# Mutating a minibinder against a bacterial DUF3850 domain-containing protein

The target is a bacterial DUF3850 domain-containing protein: MMTHNLKTLPVYFNRVWELEKQFEIRKNDRGFQTGDKLRLEEWTEKDGYTQRFIECTVKYVLHGFEGLTDGYVALGIEINSCVS

The starting minibinder is: DLEEYMRRAKRTFEAAKARKPSLAGATLKLEKEGNSLVIEVAANGEEFRVSARNDDGLLDAAIRRMDAFLNQ

All structures and outcomes here come from a structural model, so they are plausible predictions that no measurement has verified.

## Trial 1

What happens with leucine in place of the binder's Lys32? This lysine, on the first strand, pairs backbone to backbone with target Asn80 and also hydrogen-bonds to the backbone of target Ile79.

The mutant outperforms the starting design in silico and becomes the parent sequence, the base for further mutations. Leu32 keeps the pairing with Asn80 but gives up the bond to Ile79. A sizeable nonpolar side chain may suit this spot better than a polar one.

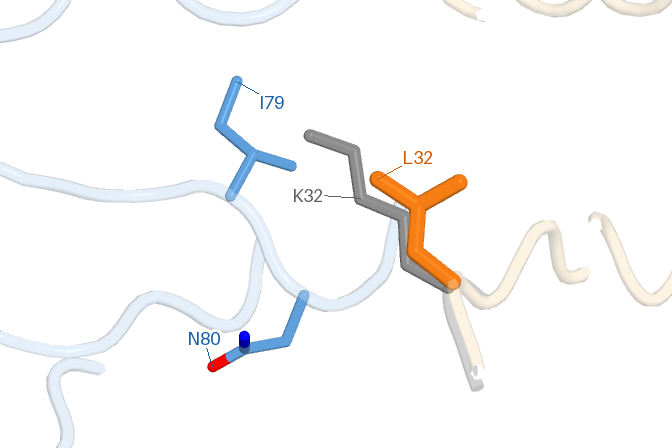
Leucine in place of Lys32 beside target Ile79 and Asn80, with the old side chain gray, the new one orange and target residues blue. The close-ups each come from a single predicted structure, whose polar contacts are dashed; only those that persist from model to model count as bonds in the text.

## Trial 2

How does the binder fare with valine in place of Arg7 and histidine in place of Leu32? Arg7, on the first helix, hydrogen-bonds to the backbone of target Glu18 and rests against target Leu19. Leu32 pairs with target Asn80.

It underperforms the parent sequence by a wide margin in silico and is dropped. The model cannot place it reliably on the target. Valine's side chain cannot hydrogen-bond and histidine is more polar than leucine, so either could be responsible.

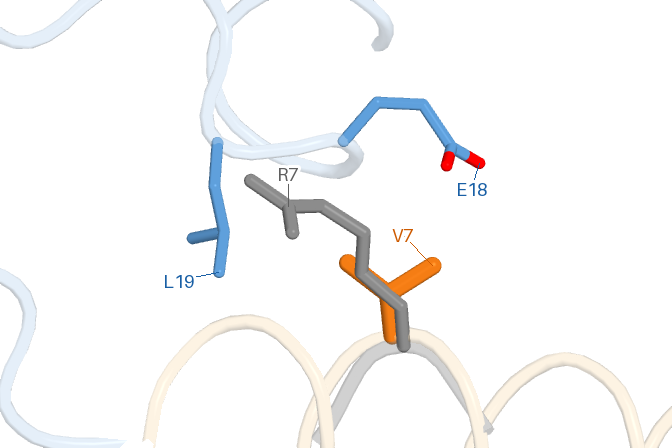
Valine in place of Arg7, with target Glu18 and Leu19.

## Trial 3

What about arginine in place of Lys29 and isoleucine in place of Leu32? On the binder's strand, Lys29 lies against target Val83, while Leu32 pairs with target Asn80.

The result is roughly a tie in silico, so the parent sequence stays. Both contacts survive, and Arg29 adds a salt bridge to target Glu55. The bridge may be worth little in water, or the two mutations may offset each other.

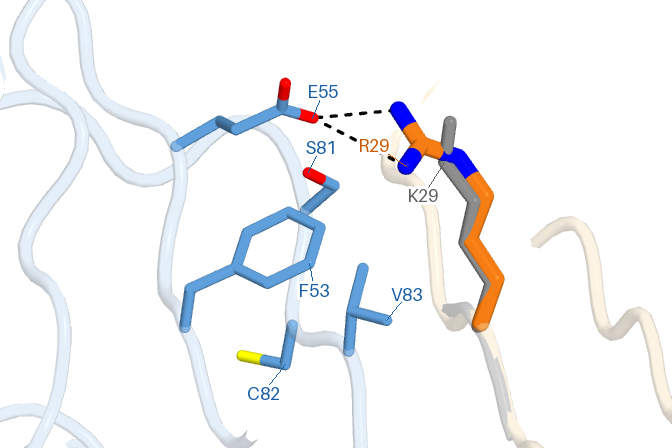
Arginine in place of Lys29, with target residues including Glu55 and Val83.

## Trial 4

What follows from asparagine in place of Arg7 and arginine in place of Glu33? The binder's Arg7 contacts target Glu18 and Leu19, whereas its strand residue Glu33 has no lasting target contact.

In silico, this pair outperforms the parent sequence, and both mutations carry forward. Asn7 keeps the hydrogen bond to Glu18's backbone but leaves Leu19, and Arg33 finds no steady partner. A short polar side chain seems sufficient at position 7, though the gain could also come from the charge reversal at 33.

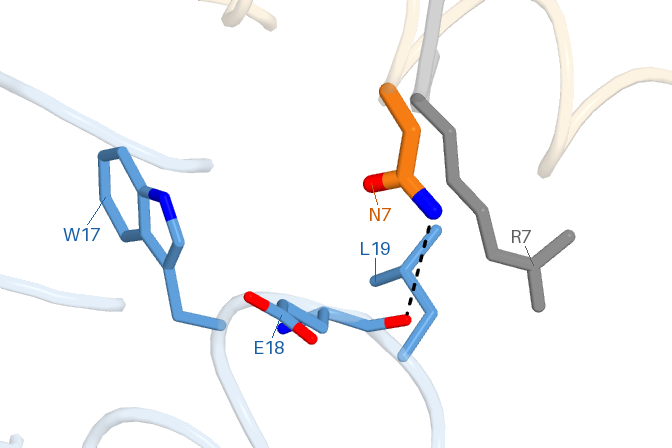
Asparagine in place of Arg7, with target Trp17, Glu18 and Leu19.

## Trial 5

How does the binder respond to methionine in place of Leu30 and isoleucine in place of Leu32? These leucines make backbone hydrogen bonds with target Cys82 and Asn80, respectively.

The variant heavily underperforms in silico and is set aside, with no dependable binding pose. Isoleucine was tolerated in trial 3, which casts suspicion on the longer, more flexible methionine, but that mutation is not tested alone.

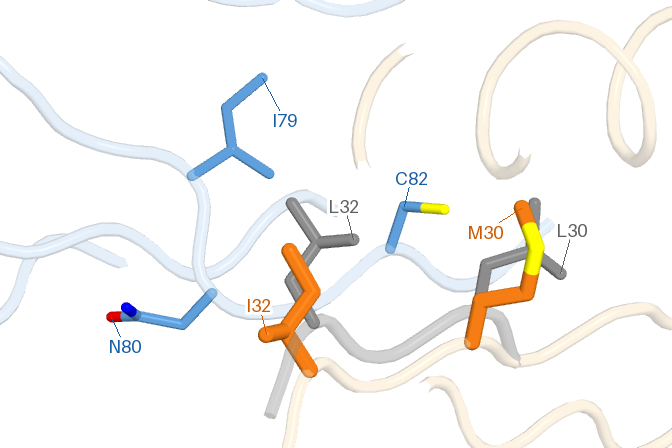
Methionine in place of Leu30 and isoleucine in place of Leu32, with target Ile79, Asn80 and Cys82.

## Trial 6

What do glutamate in place of Leu58 and alanine in place of Met66 do? Both positions lie on the binder's second helix, without sustained target contact.

Together they outperform the parent sequence in silico, and both are kept. Neither new residue engages the target, so contacts do not explain the gain. An effect on the binder's own fold is possible.

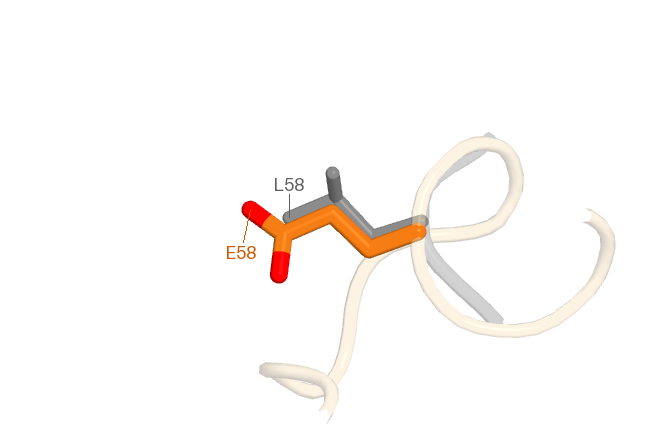
Glutamate in place of Leu58, with no target residue close enough to draw.

## Trial 7

What changes with proline in place of Lys10 and threonine in place of Leu28? From the binder's first helix, Lys10 hydrogen-bonds to the backbone of target Trp17 and nestles against that residue and target Cys82. Binder Leu28 pairs with the backbone of target Ser84.

The variant about matches the parent sequence in silico and is not adopted. Pro10 retains only the packing with Trp17, and Thr28 still pairs with Ser84. Binder Met6 takes over the Trp17 hydrogen bond and the Cys82 contact, and binder Leu2 reaches target Leu19. Meanwhile, binder Asn7 and Glu31 let go of target Glu18 and Ser81. The helix appears to resettle, with gains balancing losses.

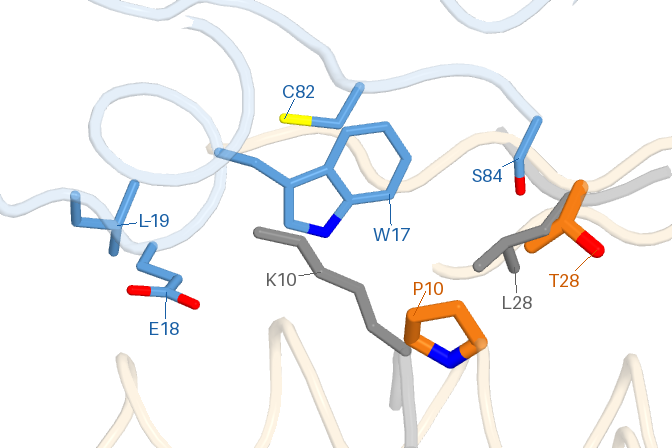
Proline in place of Lys10 and threonine in place of Leu28, with target residues including Trp17, Cys82 and Ser84.

## Trial 8

What is the effect of serine in place of Ala15? This alanine on the binder's first helix has no regular partner on the target.

Performance in silico is essentially level, and the parent sequence stands. Serine also stays clear of the target, which probably leaves its hydroxyl with little to contribute.

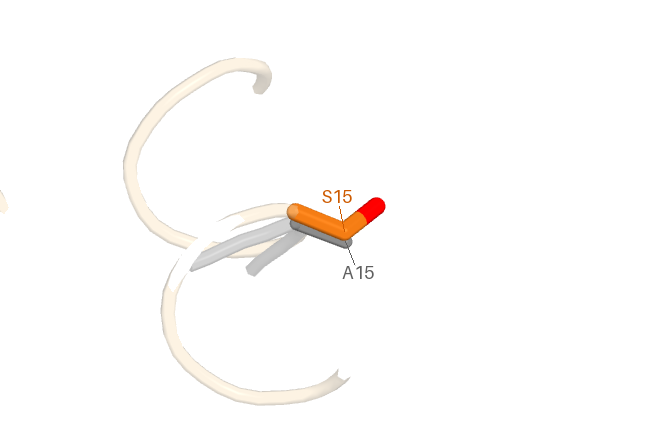
Serine in place of Ala15, with no target residue within drawing range.

## Trial 9

How about serine in place of Ala26? This binder loop residue only grazes target Ser84.

The two designs come out about even in silico, so alanine stays. Ser26 makes the same glancing contact, apparently too slight for the added polarity to matter.

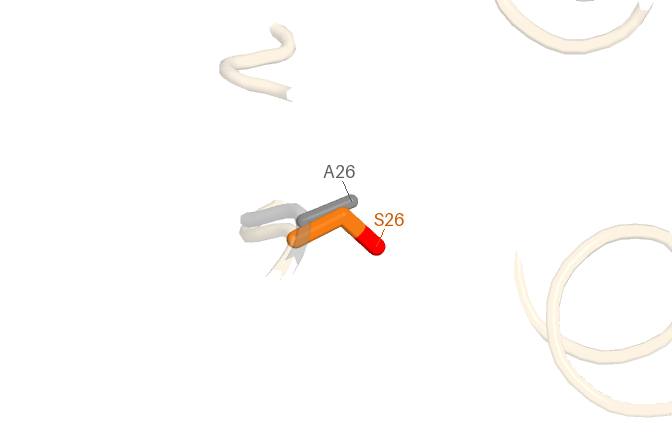
Serine in place of Ala26, with no target residue near enough to show.

## Trial 10

What comes of arginine in place of Lys10 and alanine in place of Glu14? On the binder's first helix, Lys10 contacts target Trp17 and Cys82, and Glu14 brushes target Ser84.

This combination underperforms sharply in silico and is discarded. Arg10 stays against Trp17 and forms a salt bridge with target Glu18, but it loses the Trp17 hydrogen bond and the Cys82 contact, and sits near the like charge of target Arg52. Ala14 makes no steady contact, and binder Asn7 and Glu31 lose target Glu18 and Ser81. Repulsion and lost contacts plausibly outweigh the bridge, though the two mutations cannot be separated.

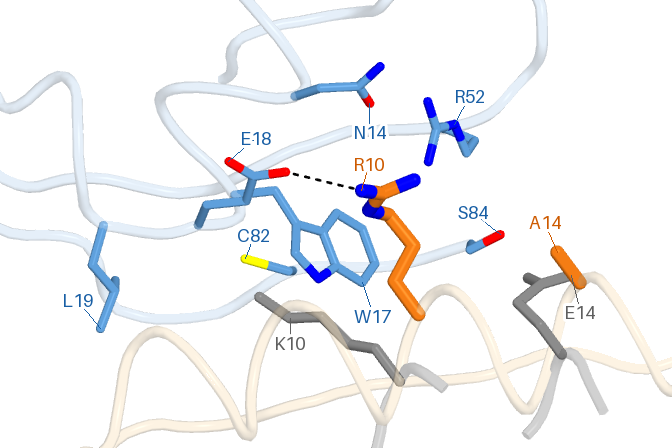
Arginine in place of Lys10 and alanine in place of Glu14, with target residues including Trp17, Glu18, Arg52 and Cys82.

## Trial 11

What does tyrosine in place of Lys29 do? The binder's lysine leans on target Val83.

Tyrosine underperforms lysine in silico and is not retained. It touches target Ser81 as well as Val83, and binder Met6 gains contact with target Cys82. These additions do not explain the decline. Perhaps a flexible, positive side chain better suits the neighborhood of target Glu55, as the tolerance of arginine in trial 3 suggests.

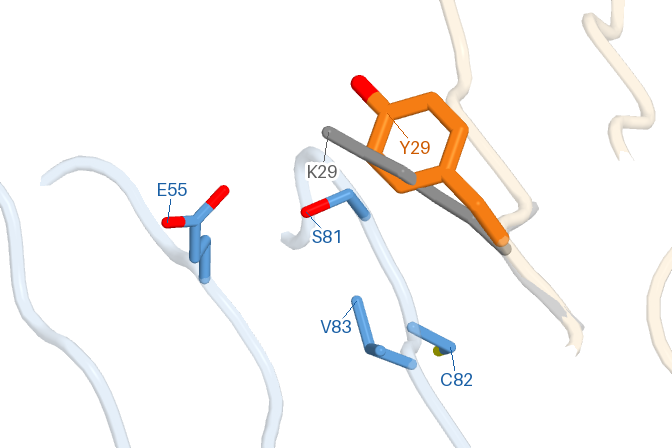
Tyrosine in place of Lys29, with target Glu55, Ser81, Cys82 and Val83.

## Trial 12

How does tyrosine in place of Phe13 compare? The phenylalanine, on the binder's first helix, makes only marginal contact with target Ser84.

The mutant outperforms the parent sequence in silico and replaces it. Tyr13 touches Ser84 just as lightly, so no new contact accounts for the gain. Its hydroxyl may make the ring more comfortable at a polar rim of the interface.

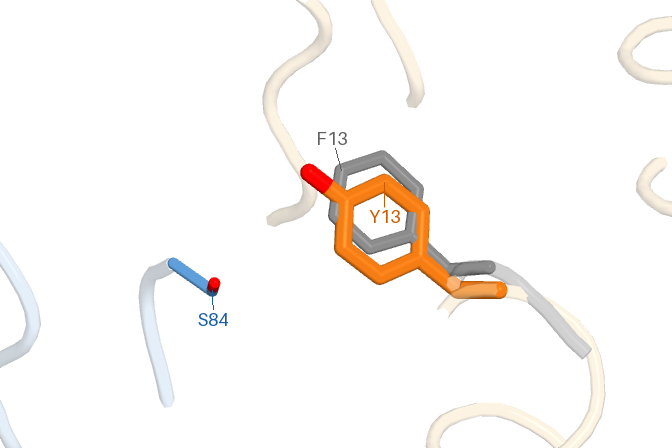
Tyrosine in place of Phe13, with target Ser84.

## Trial 13

What happens with leucine in place of Glu14 and valine in place of Leu28? Binder Glu14 now skims target Trp17 and Arg52, while binder Leu28 pairs with target Ser84.

In silico the variant greatly underperforms, leaving the parent sequence unchanged. Val28 preserves the pairing, but Leu14 has no stable target contact. Binder Lys29 gains a salt bridge to target Glu55, and binder Met6 loses contact with target Leu19. Trial 10 also removed Glu14 and fared poorly, hinting that a negative charge near Arg52 helps, although neither trial isolates it.

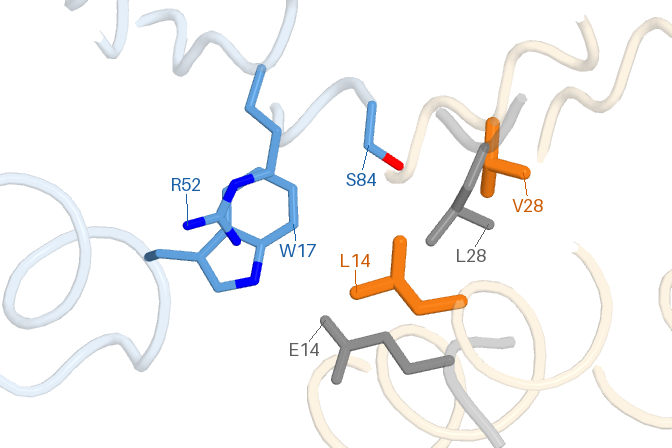
Leucine in place of Glu14 and valine in place of Leu28, with target Trp17, Arg52 and Ser84.

## Trial 14

How does the binder do with proline in place of Leu28? The leucine's backbone hydrogen-bonds with that of target Ser84.

It underperforms severely in silico, and leucine is retained. No reliable pose emerges. Proline lacks a backbone amide hydrogen and fits strands poorly, so it probably disrupts the pairing that threonine and valine both preserved.

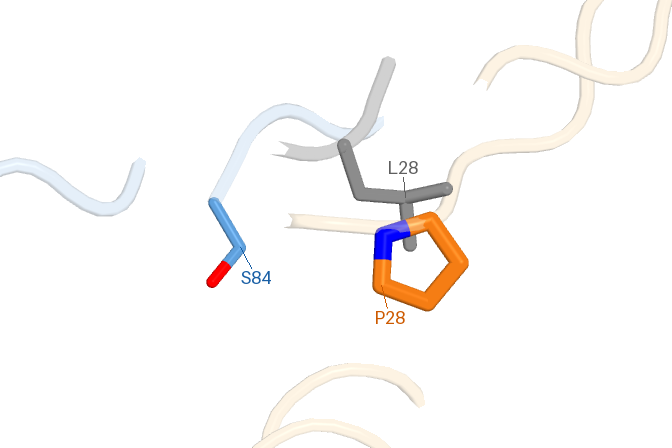
Proline in place of Leu28, overlaid on the parent sequence's pose beside target Ser84.

## Trial 15

What results from glutamine in place of Leu32? This binder leucine pairs through its backbone with target Asn80.

Glutamine underperforms by a large margin in silico and is not kept. It maintains that pairing and restores the hydrogen bond to target Ile79's backbone that lysine once made. Both polar residues make this bond and both trail leucine, suggesting that nonpolar character matters more here, although the contacts do not show why.

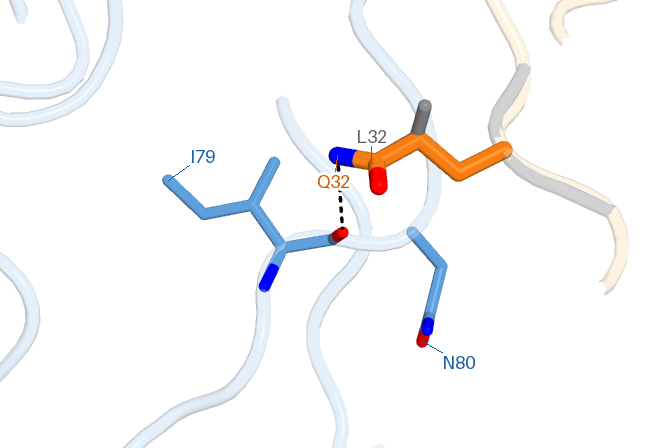
Glutamine in place of Leu32, with target Ile79 and Asn80.

## Trial 16

What about glutamine in place of Lys10 and alanine in place of Leu32? Binder Lys10 spans target Trp17 and Cys82, and binder Leu32 pairs with target Asn80.

The pair underperforms the parent sequence drastically in silico and is dropped. The model settles on no trustworthy arrangement of the complex. The cause could be the lost charge and reach at position 10, the lost nonpolar bulk at 32, or both.

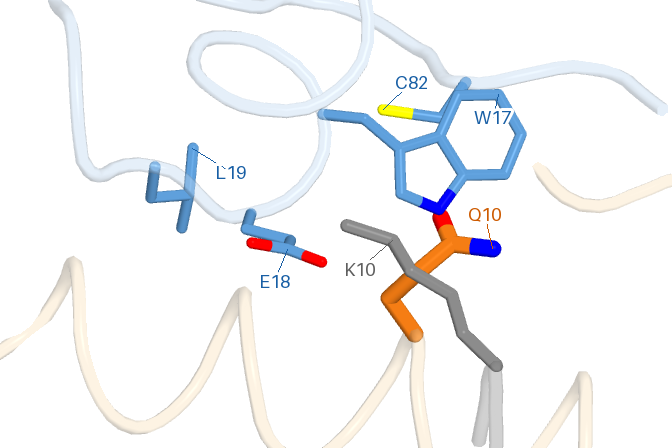
Glutamine in place of Lys10, with target Trp17, Glu18, Leu19 and Cys82.

## What this target wants from a binder

The best design is the one from trial 12, which far outperforms the start in silico and has a confidently predicted interface. It carries the new residues Asn7, Tyr13, Leu32, Arg33, Glu58 and Ala66.

Its sequence is: DLEEYMNRAKRTYEAAKARKPSLAGATLKLELRGNSLVIEVAANGEEFRVSARNDDGELDAAIRRADAFLNQ

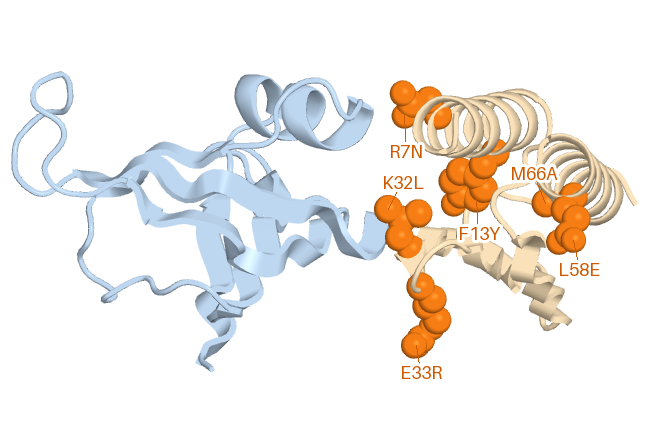
The final complex, with the target pale blue, the binder pale orange and side chains that differ from the start as orange spheres.

The predictions favor a binder strand that pairs with the target's last strand. Binder Leu28, Leu30 and Leu32 make backbone hydrogen bonds with target Ser84, Cys82 and Asn80, while binder Lys29 and Glu31 lie against target Val83 and Ser81. Position 32 does best with a sizeable aliphatic side chain, and position 29 seems to prefer a long, positive one. Leucine remains the safest choice at 28 and 30.

The binder's first helix supplies the rest of the modelled interface. Lys10 spans target Trp17 and Cys82 and bonds to Trp17's backbone, and a hydrogen-bond donor at position 7 reaches the backbone of target Glu18. Binder Glu3 and Met6 rest against target Leu19, with Glu3 also bonding to target Gln22. At the rim, the predictions favor tyrosine at binder position 13 and, less certainly, glutamate at 14.

They disfavor proline at binder position 28, tyrosine at 29, polar residues at 32 and possibly a positive charge close to target Arg52. Extra contacts alone are a poor guide, since no variant that adds a salt bridge to this target outperforms its parent sequence in silico.